# Swapping residues in a minibinder for methylated-DNA--protein-cysteine methyltransferase

The target was the methylated-DNA--protein-cysteine methyltransferase of Paenisporosarcina.

Target sequence: MFTGYVESPIGFIEVKATQSSLLSVLFVEEQQHSNENDIVKHFKQEIDAYFKGQLTYFTFPQLSGTPFQLQVWNELTHIPFGETSTYSEIAQVIERDKAVRAVGTAIGKNKLALVIPCHRVIGKNGTLTGFAWETWRKDWLLAHEKNHSQL

Starting binder sequence: SAVRRSIGIKSKRLRRHLLDMGVLERKLEEEPEYYELYMRQYLRARDIVIDIMAQLAKLAEELAEEEAAAQ

Predicted structure:
Amino acid sequence: MFTGYVESPIGFIEVKATQSSLLSVLFVEEQQHSNENDIVKHFKQEIDAYFKGQLTYFTFPQLSGTPFQLQVWNELTHIPFGETSTYSEIAQVIERDKAVRAVGTAIGKNKLALVIPCHRVIGKNGTLTGFAWETWRKDWLLAHEKNHSQL
Amino acid sequence: SAVRRSIGIKSKRLRRHLLDMGVLERKLEEEPEYYELYMRQYLRARDIVIDIMAQLAKLAEELAEEEAAAQ
């Protein structure tokens, strides 16, 4: 288990990895002792670049979960930087249009903040409910991405 | 239909990815270190095209089934 920390405008971010794969990216209240490998170092550099507005796509991670979770999380990576989608649009695109609630549950179980961009999924009429790390962080991230969009 | 709506959603995303690739292309002319970011954007756009092509094949099947049922 390898761990590193990034200080961001919206709090400390903990990055954890095994020897071979990224395990979690989480917002945390404080930094702890670091023990980094190349994977942790790589994603820390990408997170720094993201907050500087210099990175719009993270290295695609190895994902672990149920087949349905993998389908949902992979589809989130198709939402462009600076854009949003709705829970029902995600359900439609993965051909599970009757499973909007299950899509929301899968999105809420994302362990890879930023890298799997669950903050880009919003409710009908633009509501910002349903973010695992507080809605004020979701609002900040969306504004950040809008401000750094090249359109 | 649900298939047509899915194609519409994917097409909007593809258009945005292509626009972003144009921006990165201009940055590549000055700063070759942007090549990896350009390739990530390209691969994401390619995945979306593949998805759209699969949905178009599904739409063609639906139209053929509707035509057969009308006979």

Every structure here was computed, so read each binding effect as a prediction rather than a measurement.

## Step 1: Phe for Ile9, Gly for Arg44

The binder's Ile9, in helix 1, rested against the target's Glu89 and Val93, and Arg44, in helix 2, against Tyr57 and Thr77. Consider phenylalanine in place of Ile9 and glycine in place of Arg44: predicted affinity fell far below that of the starting design. The variant could not be placed reliably on the target. Glycine removes a side chain and destabilizes helices, while phenylalanine adds bulk, so either swap could have been responsible.

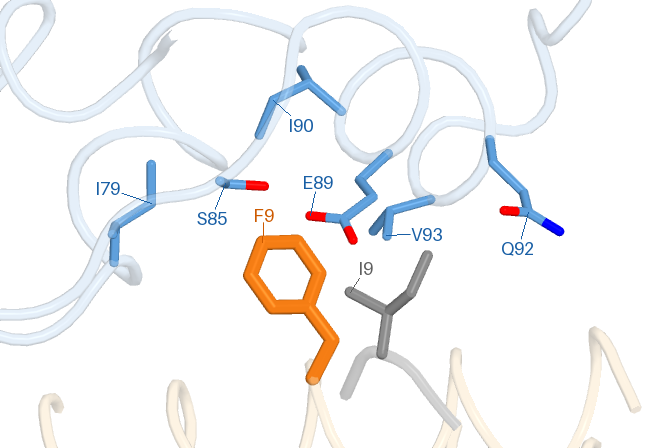
Position 9 with the old isoleucine in gray, the new phenylalanine in orange, and target residues including Glu89 and Val93 in blue. These views use one predicted model apiece and draw its polar contacts as dashes; only those that persist from model to model count as bonds in the text.

## Step 2: Met for Gln41, Ser for Arg44

The binder's Gln41 and Arg44 both leaned from helix 2 onto the target's loop residue Tyr57. Versus the working design, still the starting sequence, a binder with methionine and serine in their respective places was predicted to bind worse. Its position on the target was uncertain. Serine may have been too short to replace arginine, though methionine could share the blame.

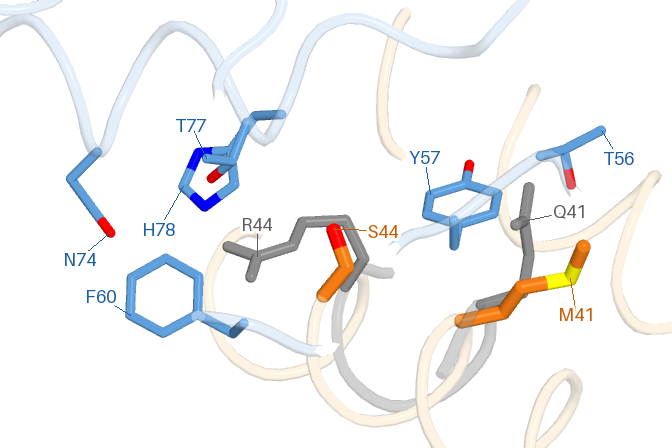
Met41 and Ser44 near the target's Thr56, Tyr57 and Thr77.

## Step 3: Phe for Lys12, Val for Gln41

Lys12 in the binder's helix 1 only grazed the target's Glu83, while Gln41 met Tyr57. With phenylalanine in place of Lys12 and valine in place of Gln41, the complex was expected to form far less readily. No dependable binding arrangement emerged. Both swaps removed polar groups, and valine suits helices poorly, but their effects could not be separated.

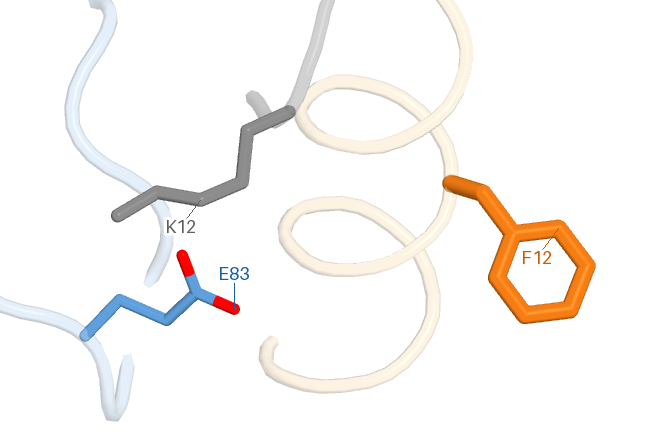
Phe for Lys12 near the target's Glu83, with the variant overlaid on the earlier design's pose.

## Step 4: Phe for Tyr34

Tyr34, in a binder loop, had no lasting contact with the target. Phenylalanine in its place yielded a binder predicted to grip about as firmly as the working design. The new ring also stayed clear, so the missing hydroxyl probably mattered little. The binder's Arg44 lost contact with the target's Thr77, and the swap was not kept at this step.

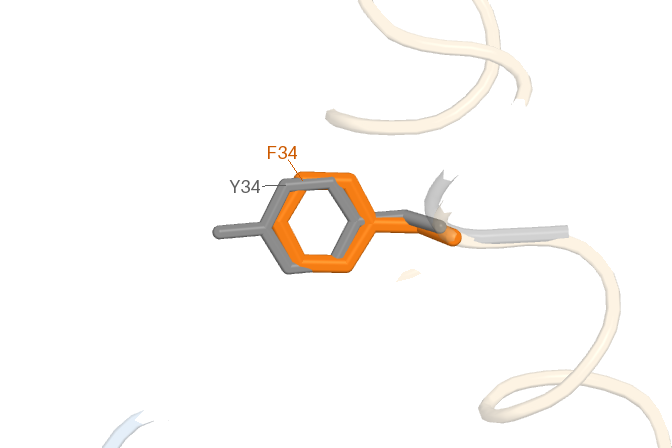
Phe for Tyr34, with no target residue close enough to draw.

## Step 5: Asn for Arg13, Lys for Arg40

The binder's Arg13 (helix 1) formed a salt bridge with the target's Glu75, hydrogen-bonded to Ser85 and lay against Pro80. Its Arg40 (helix 2) paired with Glu46, touched Tyr57 and Phe58, and hydrogen-bonded to Thr59 and the Tyr57 backbone. Predicted binding with asparagine in place of Arg13 and lysine in place of Arg40 was greatly reduced. The modelling found no trustworthy placement. Asparagine may have covered too little surface, and lysine offers fewer hydrogen-bond donors than arginine.

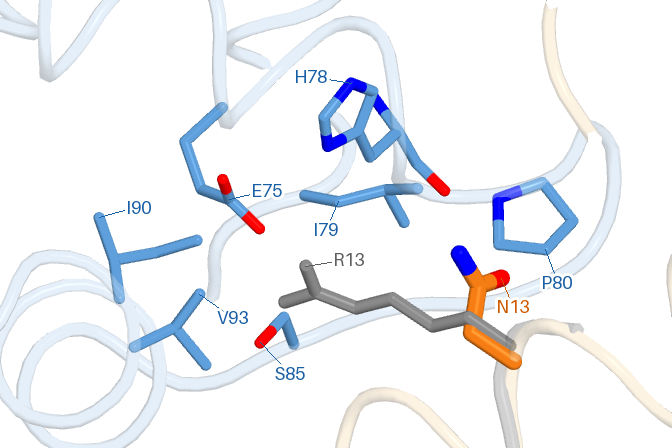
Asn for Arg13 near the target's Glu75, Pro80 and Ser85, with the variant overlaid on the earlier design's pose.

## Step 6: Trp for Arg13, Phe for Tyr34

This step put tryptophan in place of the binder's Arg13, partner of the target's Glu75, Pro80 and Ser85, and phenylalanine in place of the non-contacting Tyr34. Our model estimated that the pair boosted binding, and both swaps entered the working design.

Trp13 nestled against the target's His78, Ile79, Pro80, Ile90 and Val93, while the binder's Lys10 took over the salt bridge to Glu75. Since Phe34 alone had made little difference, tryptophan probably deserved the credit. Its broad ring seemed to suit this largely nonpolar patch better than a charged side chain.

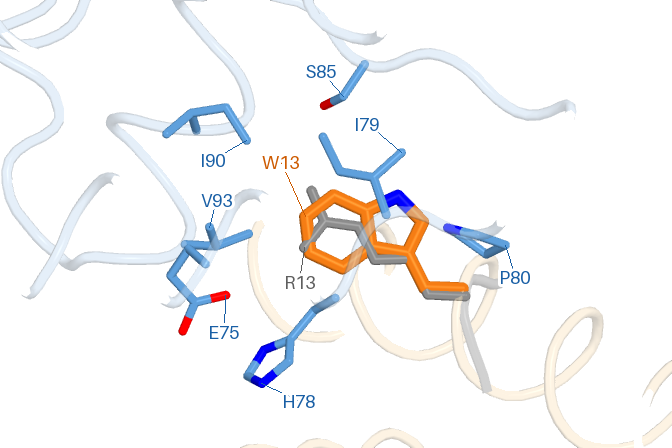
Trp for Arg13 among the target's His78, Ile79, Pro80, Ile90 and Val93.

## Step 7: Glu for Gln41, Tyr for Asp47

In the binder's helix 2, Gln41 now both touched and hydrogen-bonded to the target's Tyr57, while Asp47 brushed His78. Consider glutamate in place of Gln41 and tyrosine in place of Asp47: computed affinity dropped sharply.

Glu41 left Tyr57 for a hydrogen bond to Thr56, and Tyr47 settled against His78. The binder's Arg16 lost its bond to the target's Phe81 backbone, and Leu19 parted from Leu151. Leaving Tyr57 may have been costly, but neither swap was tested alone.

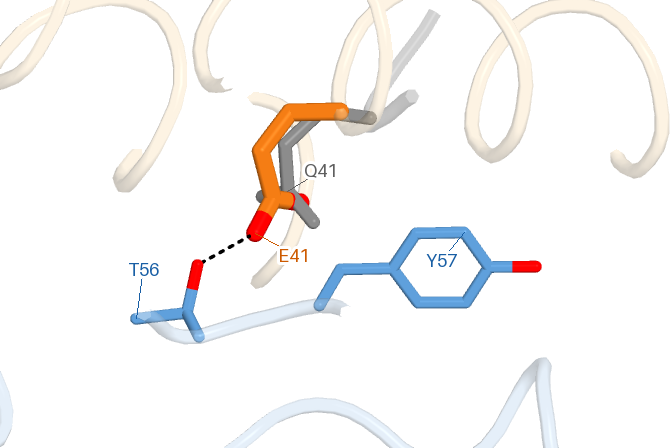
Glu for Gln41 beside the target's Thr56 and Tyr57.

## Step 8: Lys for Ala2

Ala2, at the start of the binder's helix 1, scarcely reached the target's Asp97. Versus the working design, lysine in its place was predicted to bind about equally well and was not adopted. Lys2 formed a salt bridge with Asp97, and its backbone hydrogen-bonded to Gln92. Further along the helix, Arg16, Leu19 and Val23 lost contacts with the target's Phe81, Leu151 and Gln150 respectively, perhaps cancelling the gain.

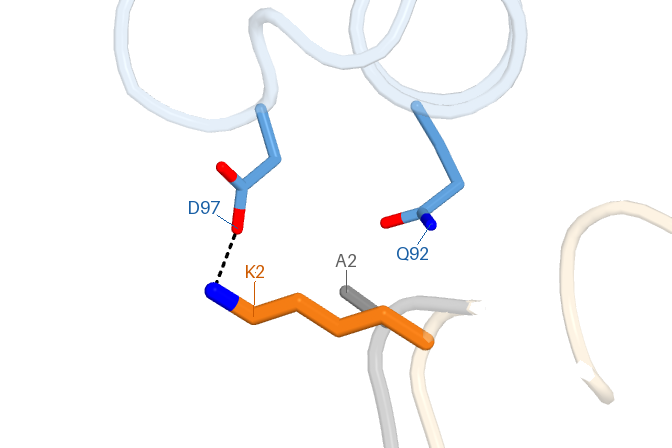
Lys for Ala2 beside the target's Gln92 and Asp97.

## Step 9: Glu for Asp20, Glu for Asp51

The binder's Asp20 (helix 1) just skimmed the target's Leu151, and Asp51 (helix 2) sat near the like-charged Glu75. With glutamate in place of each, the complex was expected to form more readily, and both swaps were carried forward.

Glu20 hydrogen-bonded to Tyr57 and lay against Leu151. Glu51 hydrogen-bonded to Asn74, though it remained near Glu75. Extra reach or glutamate's greater preference for helices could explain the gain, which could not be assigned to either position.

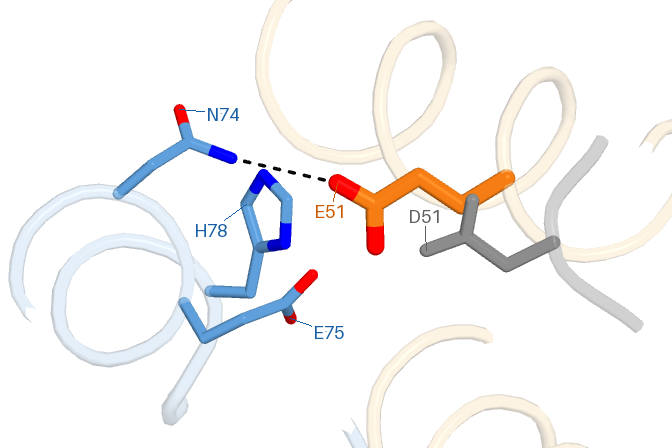
Glu for Asp51 near the target's Asn74, Glu75 and His78.

## Step 10: Ser for Lys27, Trp for Gln41

Lys27 in the binder's helix 1 made glancing contact with the target's Gln150, and Gln41 lay on Tyr57. Serine in place of Lys27 and tryptophan in place of Gln41 yielded a binder predicted to grip far less firmly. Where it sat could not be established. Suspicion fell on position 41, where every replacement had accompanied a predicted loss, although always alongside another swap.

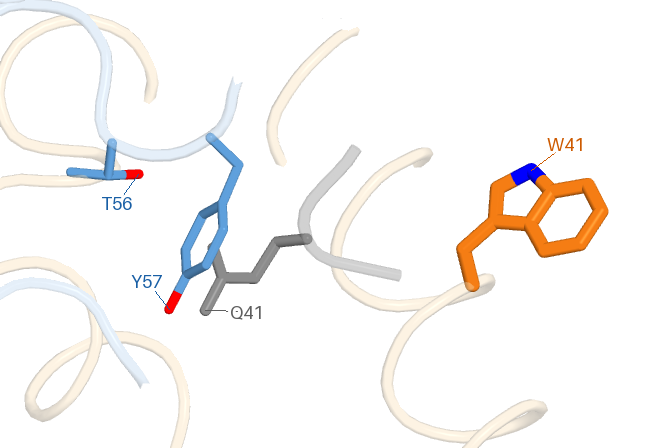
Trp for Gln41 near the target's Thr56 and Tyr57, with the variant overlaid on the earlier design's pose.

## Step 11: Glu for Arg16

From the binder's helix 1, Arg16 lay against the target's Pro80, Glu83 and Leu151, formed a salt bridge with Glu83, and hydrogen-bonded to Ser149 and the Phe81 backbone. Modelled binding with glutamate in its place was much reduced.

Glu16 still touched Pro80 and Glu83, but like charges now faced each other. The binder's Glu20 also lost hold of the target's Tyr57 and Leu151. In this version of the binder, repulsion and the loss of neighboring contacts may have acted together.

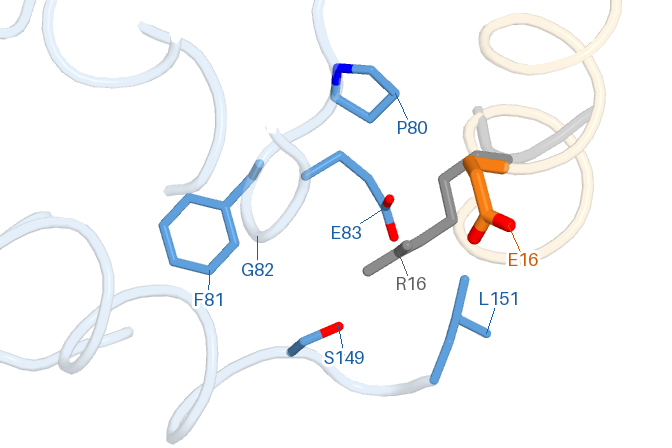
Glu for Arg16 near the target's Pro80, Phe81 and Glu83.

## Step 12: Met for Lys58

Lys58, in the binder's helix 2, formed a salt bridge with the target's Glu95. Our model estimated that methionine in its place left binding essentially unchanged, and lysine stayed. Met58 hardly reached Glu95, suggesting that the bridge had contributed little, as is common for charge pairs exposed to water.

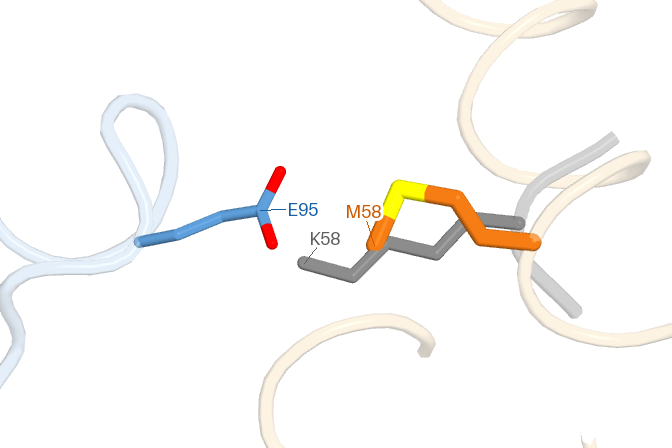
Met for Lys58 beside the target's Glu95.

## Step 13: Ala for Ser6

Ser6, in the binder's helix 1, hydrogen-bonded to the backbone of the target's Val93. Consider alanine in its place: predicted affinity rose greatly, and the variant became the working design.

Ala6 sat against Val93. The binder's Lys10 gained a hydrogen bond to the target's His78, and Glu20 and Leu24 came to rest on Tyr57. Meanwhile Glu20 and Arg40 lost their hydrogen bonds to Tyr57, and Ile9 left Gln92. Alanine favors helices and matches valine's nonpolar surface, so it may have let the helix seat better.

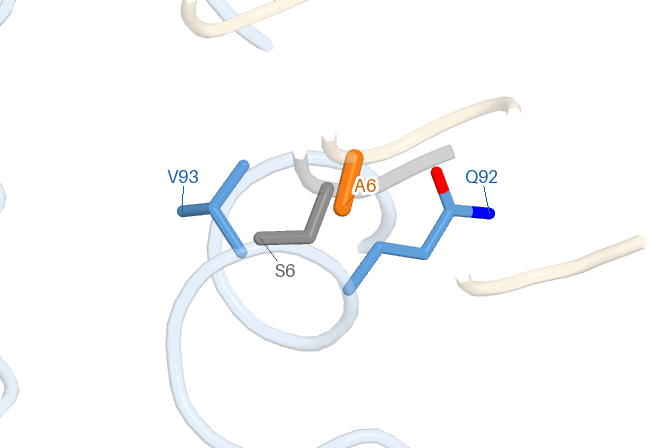
Ala for Ser6 beside the target's Gln92 and Val93.

## Step 14: Leu for Arg16, Asn for Gln55

The binder's Arg16 still engaged the target's loop from Pro80 to Glu83, along with Ser149 and Leu151. Gln55, in helix 2, hydrogen-bonded to Glu75. Versus the working design, leucine in place of Arg16 with asparagine in place of Gln55 was predicted to bind about equally well, and neither was kept.

Leu16 still covered Pro80, Glu83 and Leu151, while Asn55 only brushed Glu75 and His78. The binder's Lys12 picked up the salt bridge to Glu83, and Glu20 moved from Leu151 to Thr56, possibly compensating for the lost polar bonds.

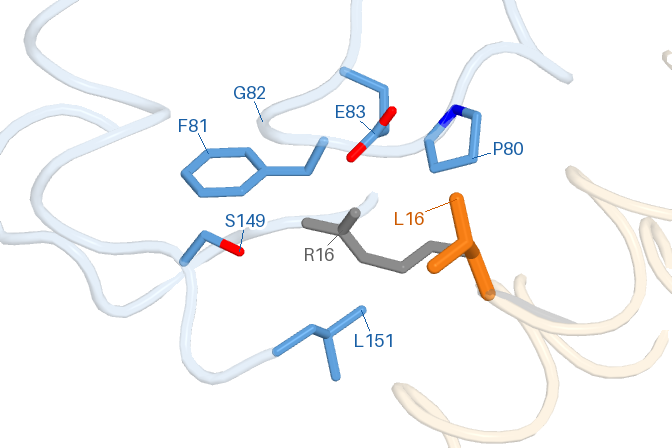
Leu for Arg16 near the target's Pro80, Glu83 and Leu151.

## Step 15: Glu for Arg16, with Ala6 present

Glutamate again went in place of the binder's Arg16, partner of the target's Pro80, Phe81, Glu83, Ser149 and Leu151. The complex was expected to form about as readily as before, and arginine remained.

Glu16 touched Pro80 and still faced the like-charged Glu83, and the binder's Leu19 and Glu20 both left Leu151. This time, however, Lys12 paired with the target's Glu83 and Glu20 bonded to Thr56. Those contacts, or better seating from Ala6, may explain why a swap so costly in step 11 was now tolerated.

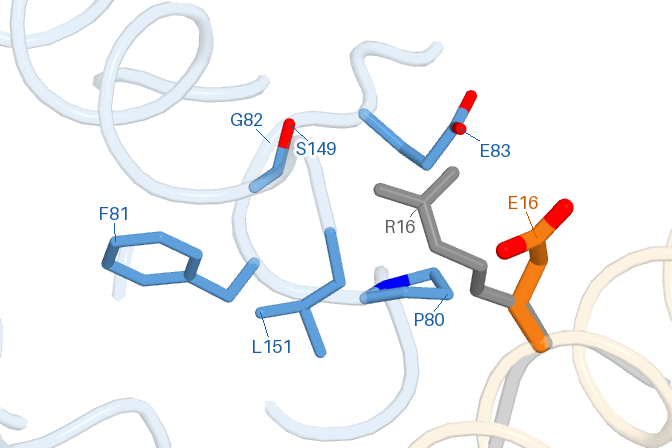
Glu for Arg16 near the target's Pro80, Glu83 and Leu151.

## Step 16: Phe for Leu19

Leu19, in the binder's helix 1, lay against the target's last residue, Leu151. Phenylalanine in its place yielded a binder predicted to grip about as firmly, and leucine was retained. Phe19 touched Gln150 and Leu151, and the binder's Val23 reached Gln150, but Glu20 lost Leu151. Chain ends are often mobile, so covering more of this one may have offered little.

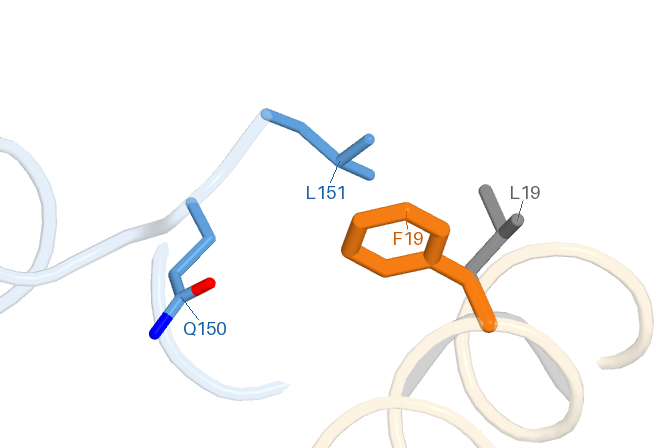
Phe for Leu19 beside the target's Gln150 and Leu151.

## Step 17: Lys for Gln55

The binder's Gln55 hydrogen-bonded from helix 2 to the target's Glu75. Predicted binding with lysine in its place was about the same, and the swap was dropped. Lys55 formed a salt bridge with Glu95 instead, apparently trading one polar contact for another of similar worth.

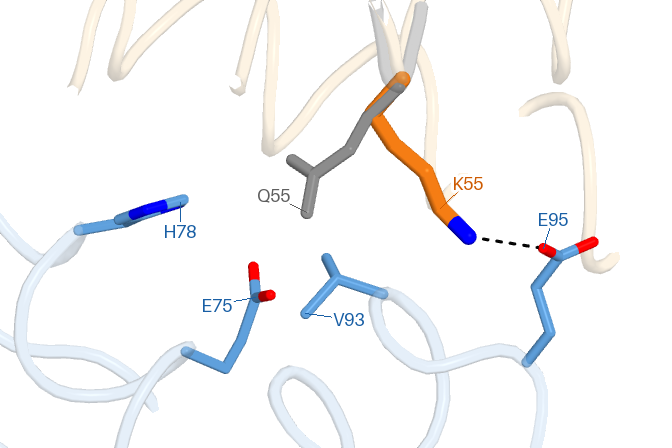
Lys for Gln55 near the target's Glu75 and Glu95.

## The resulting design

The best design came from step 13 and differed from the start at Ala6, Trp13, Glu20, Phe34 and Glu51. It was predicted to bind far better than the starting binder, and its interface was modelled with confidence.

Final binder sequence: SAVRRAIGIKSKWLRRHLLEMGVLERKLEEEPEFYELYMRQYLRARDIVIEIMAQLAKLAEELAEEEAAAQ

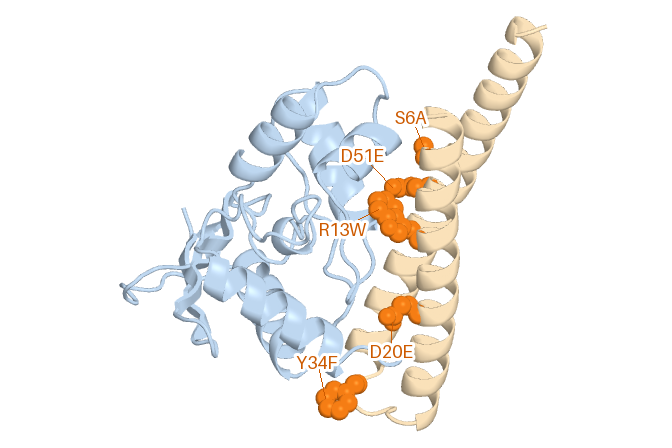
The whole final complex, with the target pale blue, the binder pale orange and the changed side chains as orange spheres.

## What this target wants from a binder

The predictions favored nonpolar contact between binder helix 1 and the target patch around Ile79, Pro80, Ile90 and Val93. That meant a large aromatic side chain at position 13 and a small nonpolar one at position 6, with Ile9 alongside and Lys10 reaching the target's Glu75 and His78.

The target's Tyr57 and His78 formed the other center of the modelled interface. The binder's His17 and Ile48 touched both, Leu24 and Arg44 lay on Tyr57, and Gln41 hydrogen-bonded along the loop from Gln54 to Tyr57. Glutamates at binder positions 20 and 51, favored as a pair, ended up against Tyr57 and His78 respectively, and Arg40 paired with the target's Glu46.

The predictions argued against replacing the binder's Gln41, shortening Arg44, or putting asparagine at 13 with lysine at 40, although all that evidence came from paired swaps. An acid at position 16, facing the target's Glu83, was costly in one background and merely tolerated in another, so arginine was the safer choice. New salt bridges from positions 2 and 55 and extra bulk at 19 brought no predicted gain.